Designing a minibinder against a phage gp6-like head-tail connector protein

How do you cover a greasy helical surface while accommodating the charged and polar groups around it? That was the problem posed by this site on the phage gp6-like head-tail connector protein from Enterobacterales, where methionines and leucines lay beside acidic side chains.

Target sequence: MLTKEQVKHHCNIEPDFTEDDNWIENSIKAAARYVETWTRRRLYEKADDPLYMADPDALLYGEDVEMAMLMLIAHWYTNRETVSTGSTTSALAFSTEALLQPYRIYGL

Starting minibinder, 76 residues: DGEYIRRVRRALEAALGPINGRLYLDYYLRLREEQAEAEELARTDPAYQTEPARERRAIRREVLRNMEGVFARHLQ

Structure prediction before any mutation:
Amino acid sequence: MLTKEQVKHHCNIEPDFTEDDNWIENSIKAAARYVETWTRRRLYEKADDPLYMADPDALLYGEDVEMAMLMLIAHWYTNRETVSTGSTTSALAFSTEALLQPYRIYGL
Amino acid sequence: DGEYIRRVRRALEAALGPINGRLYLDYYLRLREEQAEAEELARTDPAYQTEPARERRAIRREVLRNMEGVFARHLQ
């Protein structure tokens, strides 16, 4: 699963700057929920998790998911005190969806 | 190739910002290299000809095609 250290590195936050740690942790959870909602799958970290093995709609955490989550968090971090424009929001959506589309369940 | 990639980099950085634009392009380039290597190995190595290996190559190919679609959208 994505770590605070990975997020700090990606967002150019100093490793010893801890004032945003709670926000980062909450954003990782929010990004994971975004992926689960969009793909309609439950996200699992390890292939040997008994719950993963029992879930026919499981999504295993991998590089495509990790990349999508990092992009979401970086966008939220950059815009946490400003209003995002519609074009930037659309570009983010298209870009993350390109990574996640092969894993999506298309339901009725 | 080199000129196309430079135009893509500028377009992605303008659309997604410098952090996400660079991340997205770097990931695409790595995936493209990985796909080429996997396809080459699959020509001769039975370990790369299994159903899971074929599925991984198919998914990676789809992701690459989707990402190239995003590039085309922002180069227009």

All structures and binding effects described here were inferred by computation, and none was measured.

At the start, binder helix 2 ran from target H10 and M71 past target M67 and L99 to the acidic E63 and D64. Helix 3 followed the target from A91 to Y103, and helix 1 contributed binder L16. A script chose the replacements, making each candidate from the incumbent, the best design so far.

1. In comparison to the incumbent, the binder carrying N66I showed a large loss of predicted affinity. On helix 3, N66 had hydrogen-bonded to target Q101 and the backbone of target A98. Isoleucine's side chain cannot do that, which may explain the loss, although the candidate could not be placed reliably on the target. N66 stayed.

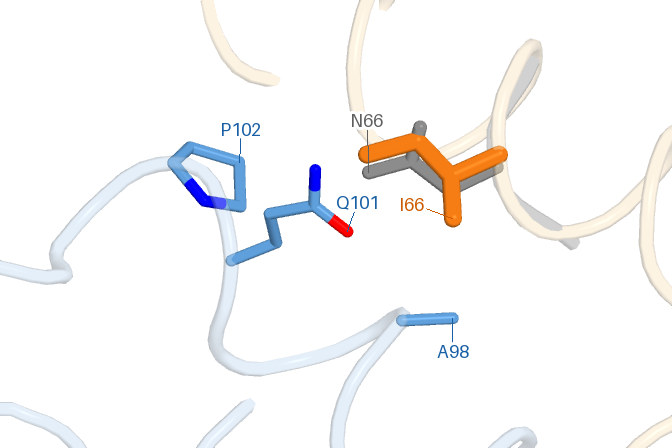
N66I beside target A98, Q101 and P102, with the old side chain gray, the new one orange and target residues blue. The close-ups each come from a single predicted structure, whose polar contacts are dashed; the description keeps to bonds found in a majority of the models.

2. Y24F/V63A on the binder sent predicted binding down versus the incumbent. On helix 2, F24 kept tyrosine's contacts with target M71, S95 and L99 and added A98, but lacked the hydrogen bond to the S95 backbone. On helix 3, valine had rested against target L99 and P102, whereas alanine only grazed A98 and P102. Binder Y27 also lost a hydrogen bond to target D64. Poorer filling at 63 was a plausible, unisolated cause, and the pair was dropped.

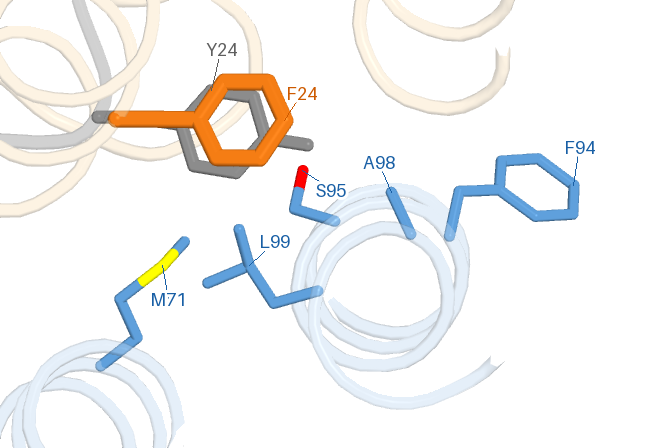
Y24F among target M71, F94, S95, A98 and L99.

3. Computed binding strength for the A15S/N66E candidate seemed lower than for the incumbent. Position 15, on helix 1, merely brushed target T88 and A91 with either residue. E66 lay against target A98 and Q101 without asparagine's hydrogen bonds, and binder V70 left target F94. Neither replacement was kept. Like isoleucine, charged glutamate offers no side-chain donor, suggesting that position 66 needed one.

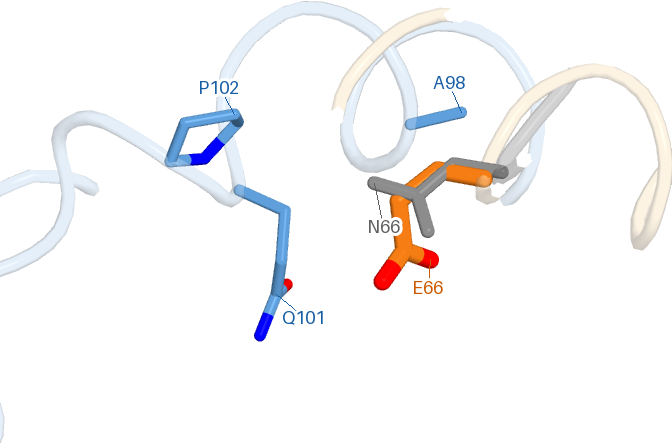
N66E beside target A98, Q101 and P102.

4. Relative to the incumbent, Y27F/R30A made the modelled interaction neither clearly stronger nor weaker. On helix 2, F27 still covered target E63, M67 and L99 but gave up tyrosine's hydrogen bonds to target D64. A30 removed the salt bridge to target E63, and binder N20 lost its hydrogen bond to target H10. These polar links apparently added little net benefit, perhaps because water competed for them. The incumbent stood.

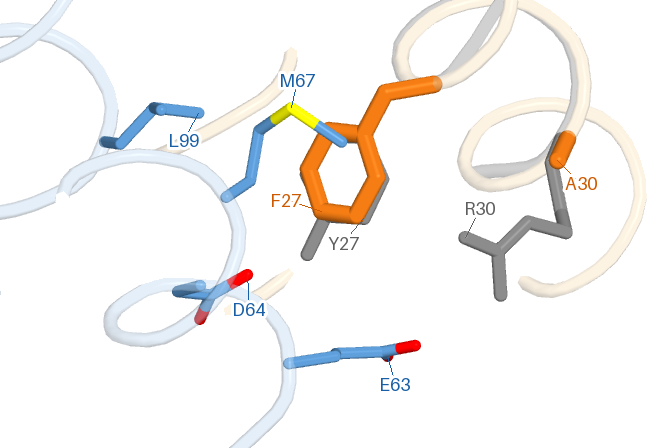
Y27F/R30A facing target E63, D64, M67 and L99.

5. The binder carrying A15Q/Y24S showed a steep loss of predicted affinity compared with the incumbent. Q15 found no lasting partner, where alanine had skimmed target T88 and A91. S24 only just reached target M71, abandoning the ring's contacts with S95 and L99. Uncovering that largely nonpolar patch probably did the damage, despite a new contact between binder I19 and target C11. The candidate was discarded.

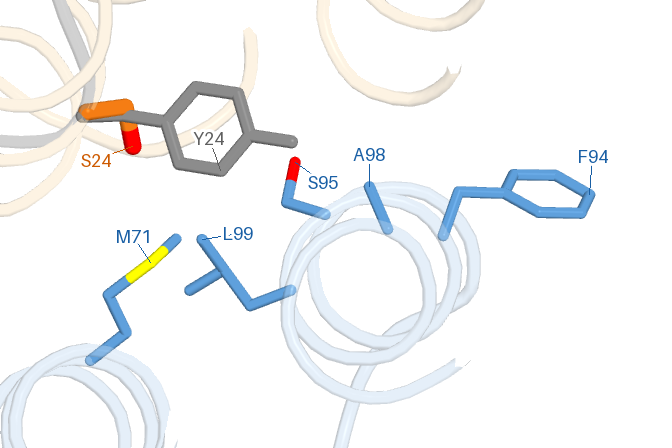
Y24S among target M71, F94, S95, A98 and L99.

6. With Y24F/Y27L on the binder, predicted binding was far down versus the incumbent. F24 again held target M71, S95 and L99 without the hydrogen bond. L27 retained target M67 and L99 but lost tyrosine's reach to E63 and D64. Since phenylalanine had been tolerated at 27, the missing ring was a reasonable suspect. Neither replacement went forward.

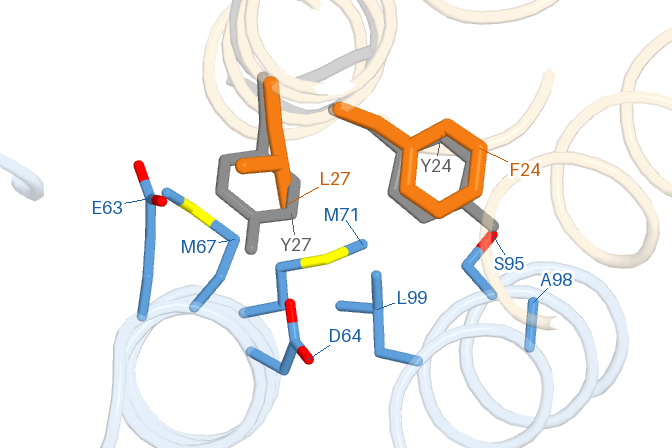
Y24F/Y27L against target E63, D64, M67, M71, S95 and L99.

7. Modelled binding strength for the N20V/V70Y candidate seemed far lower than for the incumbent. On helix 2, N20 had hydrogen-bonded to target H10 and the M71 backbone, while V70 on helix 3 had touched target F94. No dependable arrangement of the new complex emerged, so lost hydrogen bonding at 20 could not be distinguished from possible crowding at 70. Both original residues stayed.

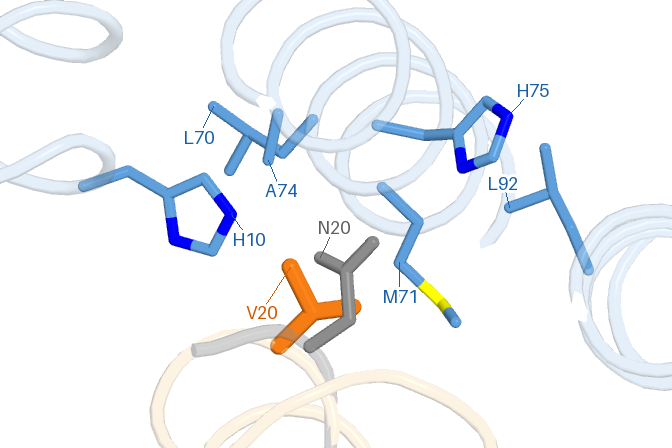
N20V, laid onto the earlier design's pose, near target H10, L70, M71, A74, H75 and L92.

8. Relative to the incumbent, Y27R made the predicted interaction much weaker. Arginine might seem a natural partner for target E63 and D64, yet it kept only the contact with target M67. Binder R30 also lost its salt bridge to target E63, and binder I59 came away from target P102. A flexible, charged chain apparently could not stand in for a flat ring, and Y27 remained.

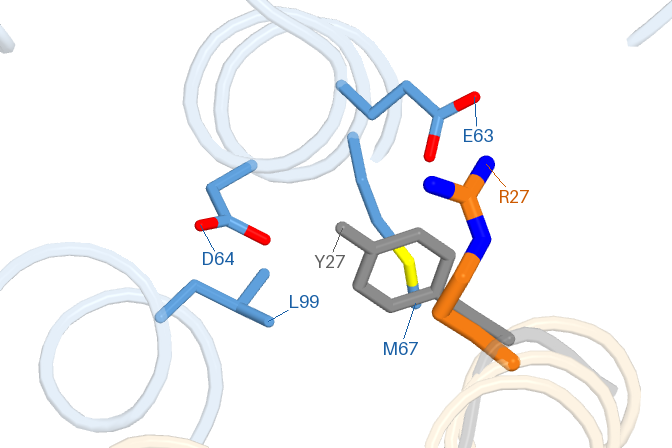
Y27R facing target E63, D64, M67 and L99.

9. In comparison to the incumbent, the binder carrying I59R showed a gain in predicted affinity. This helix 3 position lay against target P102 and Y103 both before and after, while binder N20 lost its hydrogen bond to target H10. Arginine's long hydrocarbon stem can rest on such rings with its charge left in water, but the contacts did not explain the gain. The candidate became the incumbent.

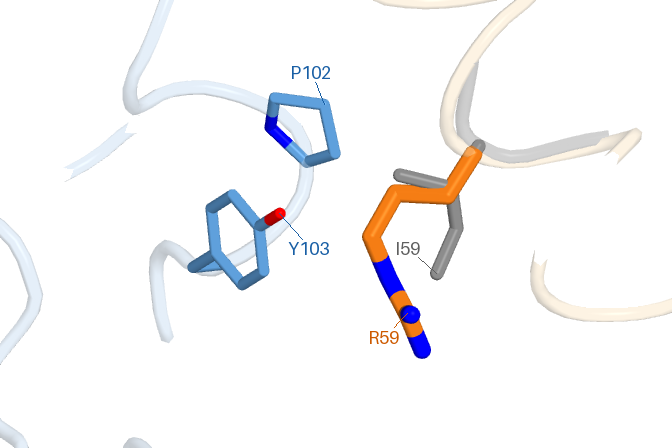
I59R beside target P102 and Y103.

10. Y27R/R73F on the binder brought computed binding down versus the new incumbent. This time R27 formed salt bridges with target E63 and D64, though it again lost target L99. On helix 3, F73 met target F94 as arginine had. Binder I19 gained target H10, while binder L16 and H74 lost target M71 and A91, respectively. Charge pairing seemed insufficient to replace the ring at 27, and the pair was dropped.

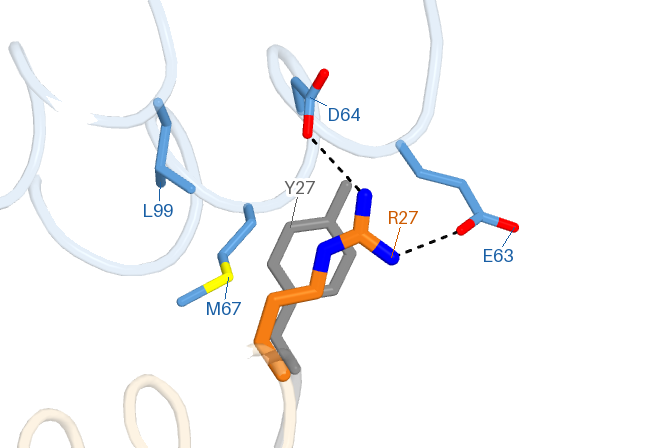
Y27R near target E63, D64, M67 and L99.

11. Predicted binding strength for the V63L candidate appeared much lower than for the incumbent. Leucine kept valine's contacts with target L99 and P102 and extended to D64, but binder R59 lost target P102 and binder E34 moved away from target E63. The longer side chain may have wedged the helices apart, suggesting a snug space at 63. Valine stayed.

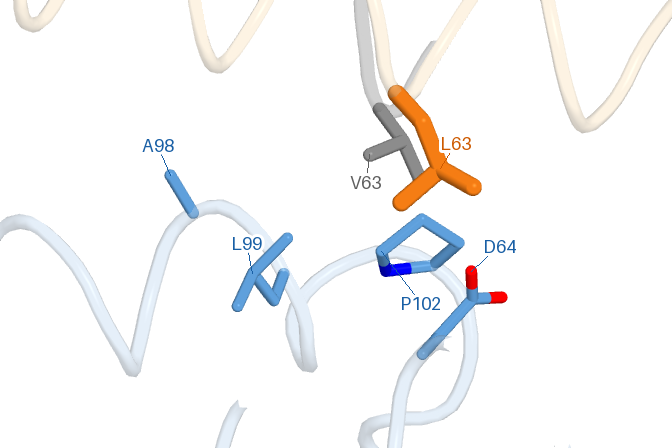
V63L among target D64, A98, L99 and P102.

12. Relative to the incumbent, Y24F/H74F made the modelled interaction stronger. F24 preserved the contacts with target M71, S95 and L99, so tyrosine's hydrogen bond looked dispensable. Near the end of helix 3, histidine had met only target A91, whereas F74 also engaged target F94. The extra aromatic contact was a plausible source of the gain, although neither replacement was tested alone. Both were carried forward with R59.

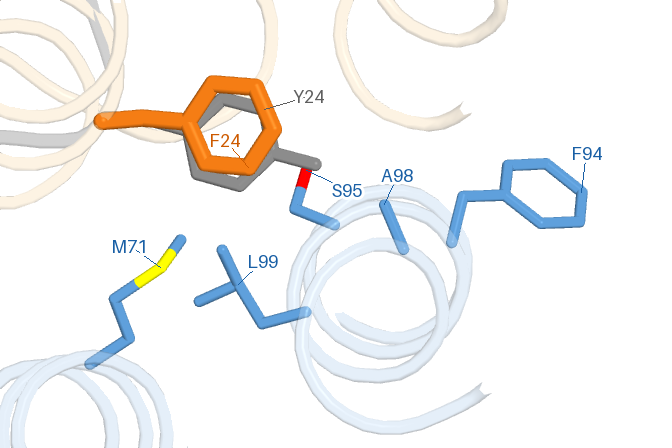
Y24F beside target M71, F94, S95, A98 and L99.

13. Against the incumbent, the binder carrying V63R showed a large loss of computed affinity. Arginine gained a salt bridge to target D64 but surrendered valine's seat on target L99 and P102. Binder Y27 lost its hydrogen bond to the target D64 backbone, and binder R59 lost target P102. As with leucine, extra length seemed to disturb the neighbours, and V63 was retained.

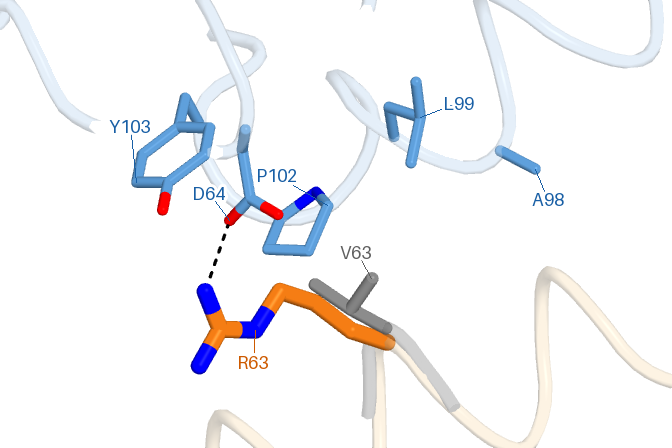
V63R among target D64, A98, L99, P102 and Y103.

14. With F24S/E62Q on the binder, predicted binding was sharply down versus the incumbent. S24 held target M71 but no longer reached S95 or L99, and binder L16 lost target M71. On helix 3, Q62 touched target P102 just as glutamate had. This echoed the earlier serine at 24 and pointed to the missing ring as the likely cause. Neither replacement was kept.

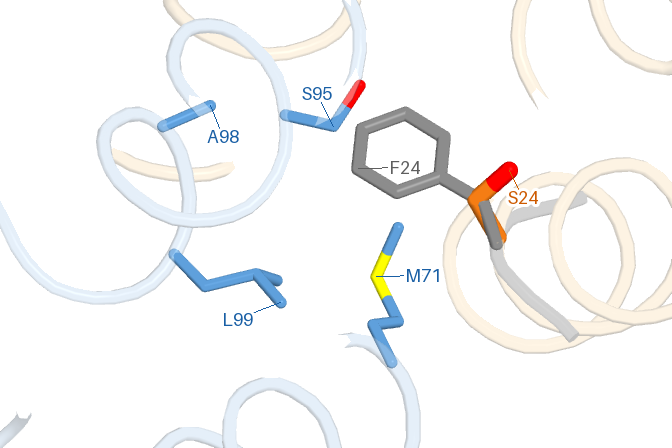
F24S facing target M71, S95, A98 and L99.

15. Expected binding strength for the R73K candidate seemed about level with the incumbent. Lysine leaned on target F94 as arginine had. Both offer a hydrocarbon stem with a positive tip, so the guanidinium group apparently contributed nothing special here. The incumbent kept R73.

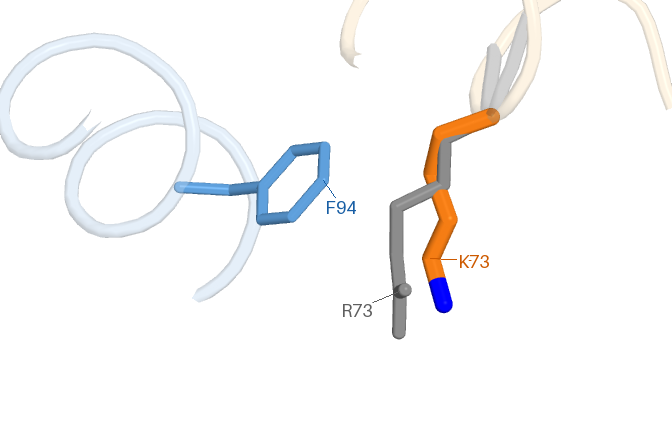
R73K beside target F94.

16. Relative to the incumbent, I19A/E62I made the predicted interaction stronger. On helix 2, I19 had lain against target H10 and C11, while alanine only grazed H10. I62 kept glutamate's contact with target P102. A nonpolar side chain may have suited the proline ring better, or trimming 19 may have eased the fit near target H10, but the effects were not separated. Both replacements entered the incumbent.

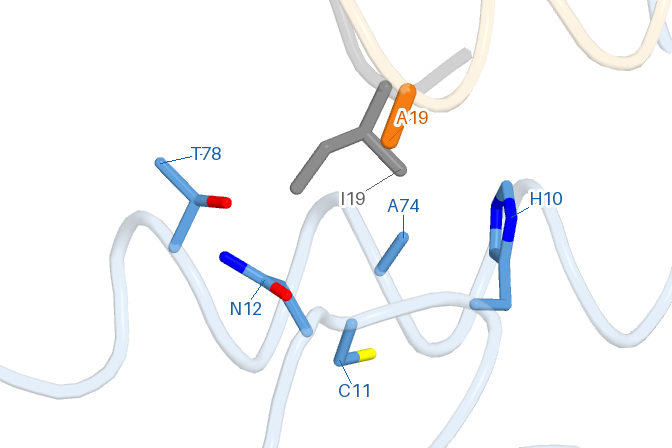
I19A near target H10, C11, N12, A74 and T78.

17. In comparison to the incumbent, the binder carrying L16I/G69A showed essentially no change in predicted affinity. On helix 1, I16 kept target A91 and S95 but lost leucine's contact with target M71. On helix 3, A69 brushed target F94, where glycine had lacked a lasting partner. The changes may have been minor or may have cancelled, and neither was adopted.

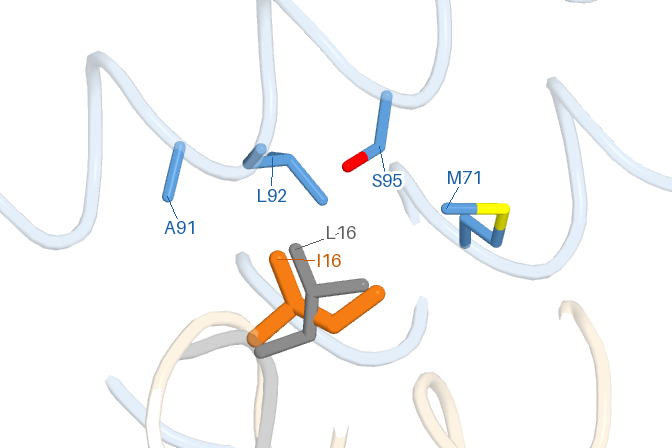
L16I among target M71, A91, L92 and S95.

18. R73M/F74L on the binder left computed binding roughly flat versus the incumbent. M73 took over arginine's contact with target F94, L74 lost phenylalanine's hold on target A91 and F94, and binder L16 gained target L92. Either other contacts compensated or the ring at 74 mattered less than candidate 12 had suggested. The incumbent was unchanged.

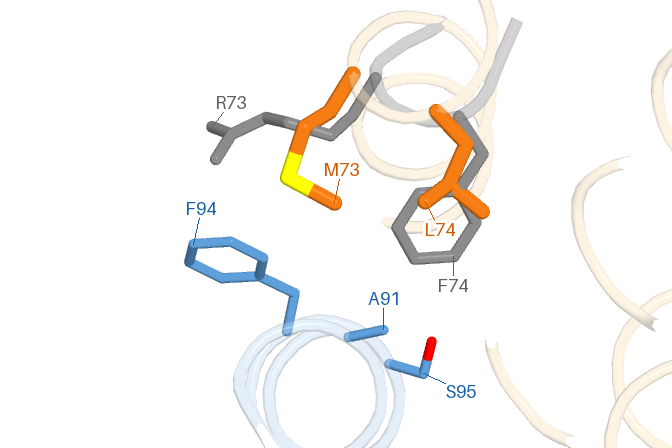
R73M/F74L beside target A91, F94 and S95.

The best design overall was candidate 16, which carried I19A/Y24F/I59R/E62I/H74F. It was predicted to bind far better than the starting design, with a confidently modelled interface.

Final sequence: DGEYIRRVRRALEAALGPANGRLFLDYYLRLREEQAEAEELARTDPAYQTEPARERRARRRIVLRNMEGVFARFLQ

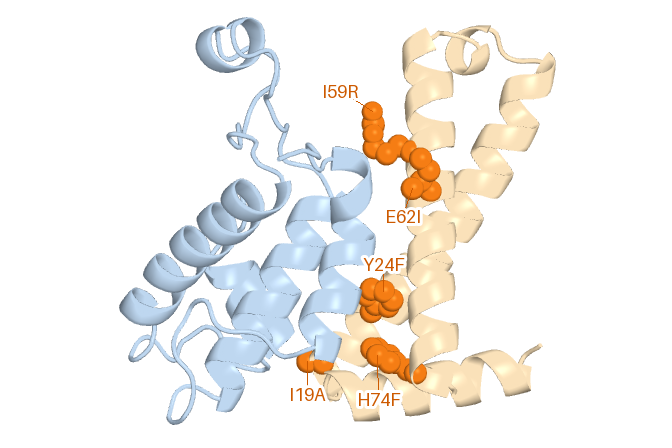
The final complex, with the target pale blue, the binder pale orange and side chains that differ from the start as orange spheres.

For this target, the predictions favored aromatic rings at binder positions 24 and 27, covering target M67, M71 and L99, with their hydroxyl groups apparently optional. They also favored valine at binder 63 against target L99 and P102, and asparagine at binder 66 for hydrogen bonds to target A98 and Q101. Binder N20, bonded to target H10 and M71 in the final model, looked worth keeping, though it was only replaced as part of a pair.

Around that core, the predictions preferred binder R59 beside target P102 and Y103. Binder A19 with I62, and F74 with F24, were supported only as pairs. Binder 73 appeared to accept several long side chains against target F94, and the salt bridge from binder R30 seemed expendable.

The binder choices to avoid, on these predictions, were arginine at 27, leucine or arginine at 63, and isoleucine at 66. Paired replacements also argued against serine at 24, leucine at 27, alanine at 63 and glutamate at 66. Whenever a new salt bridge to the target's acidic residues came at the expense of contact with target L99, predicted binding fell.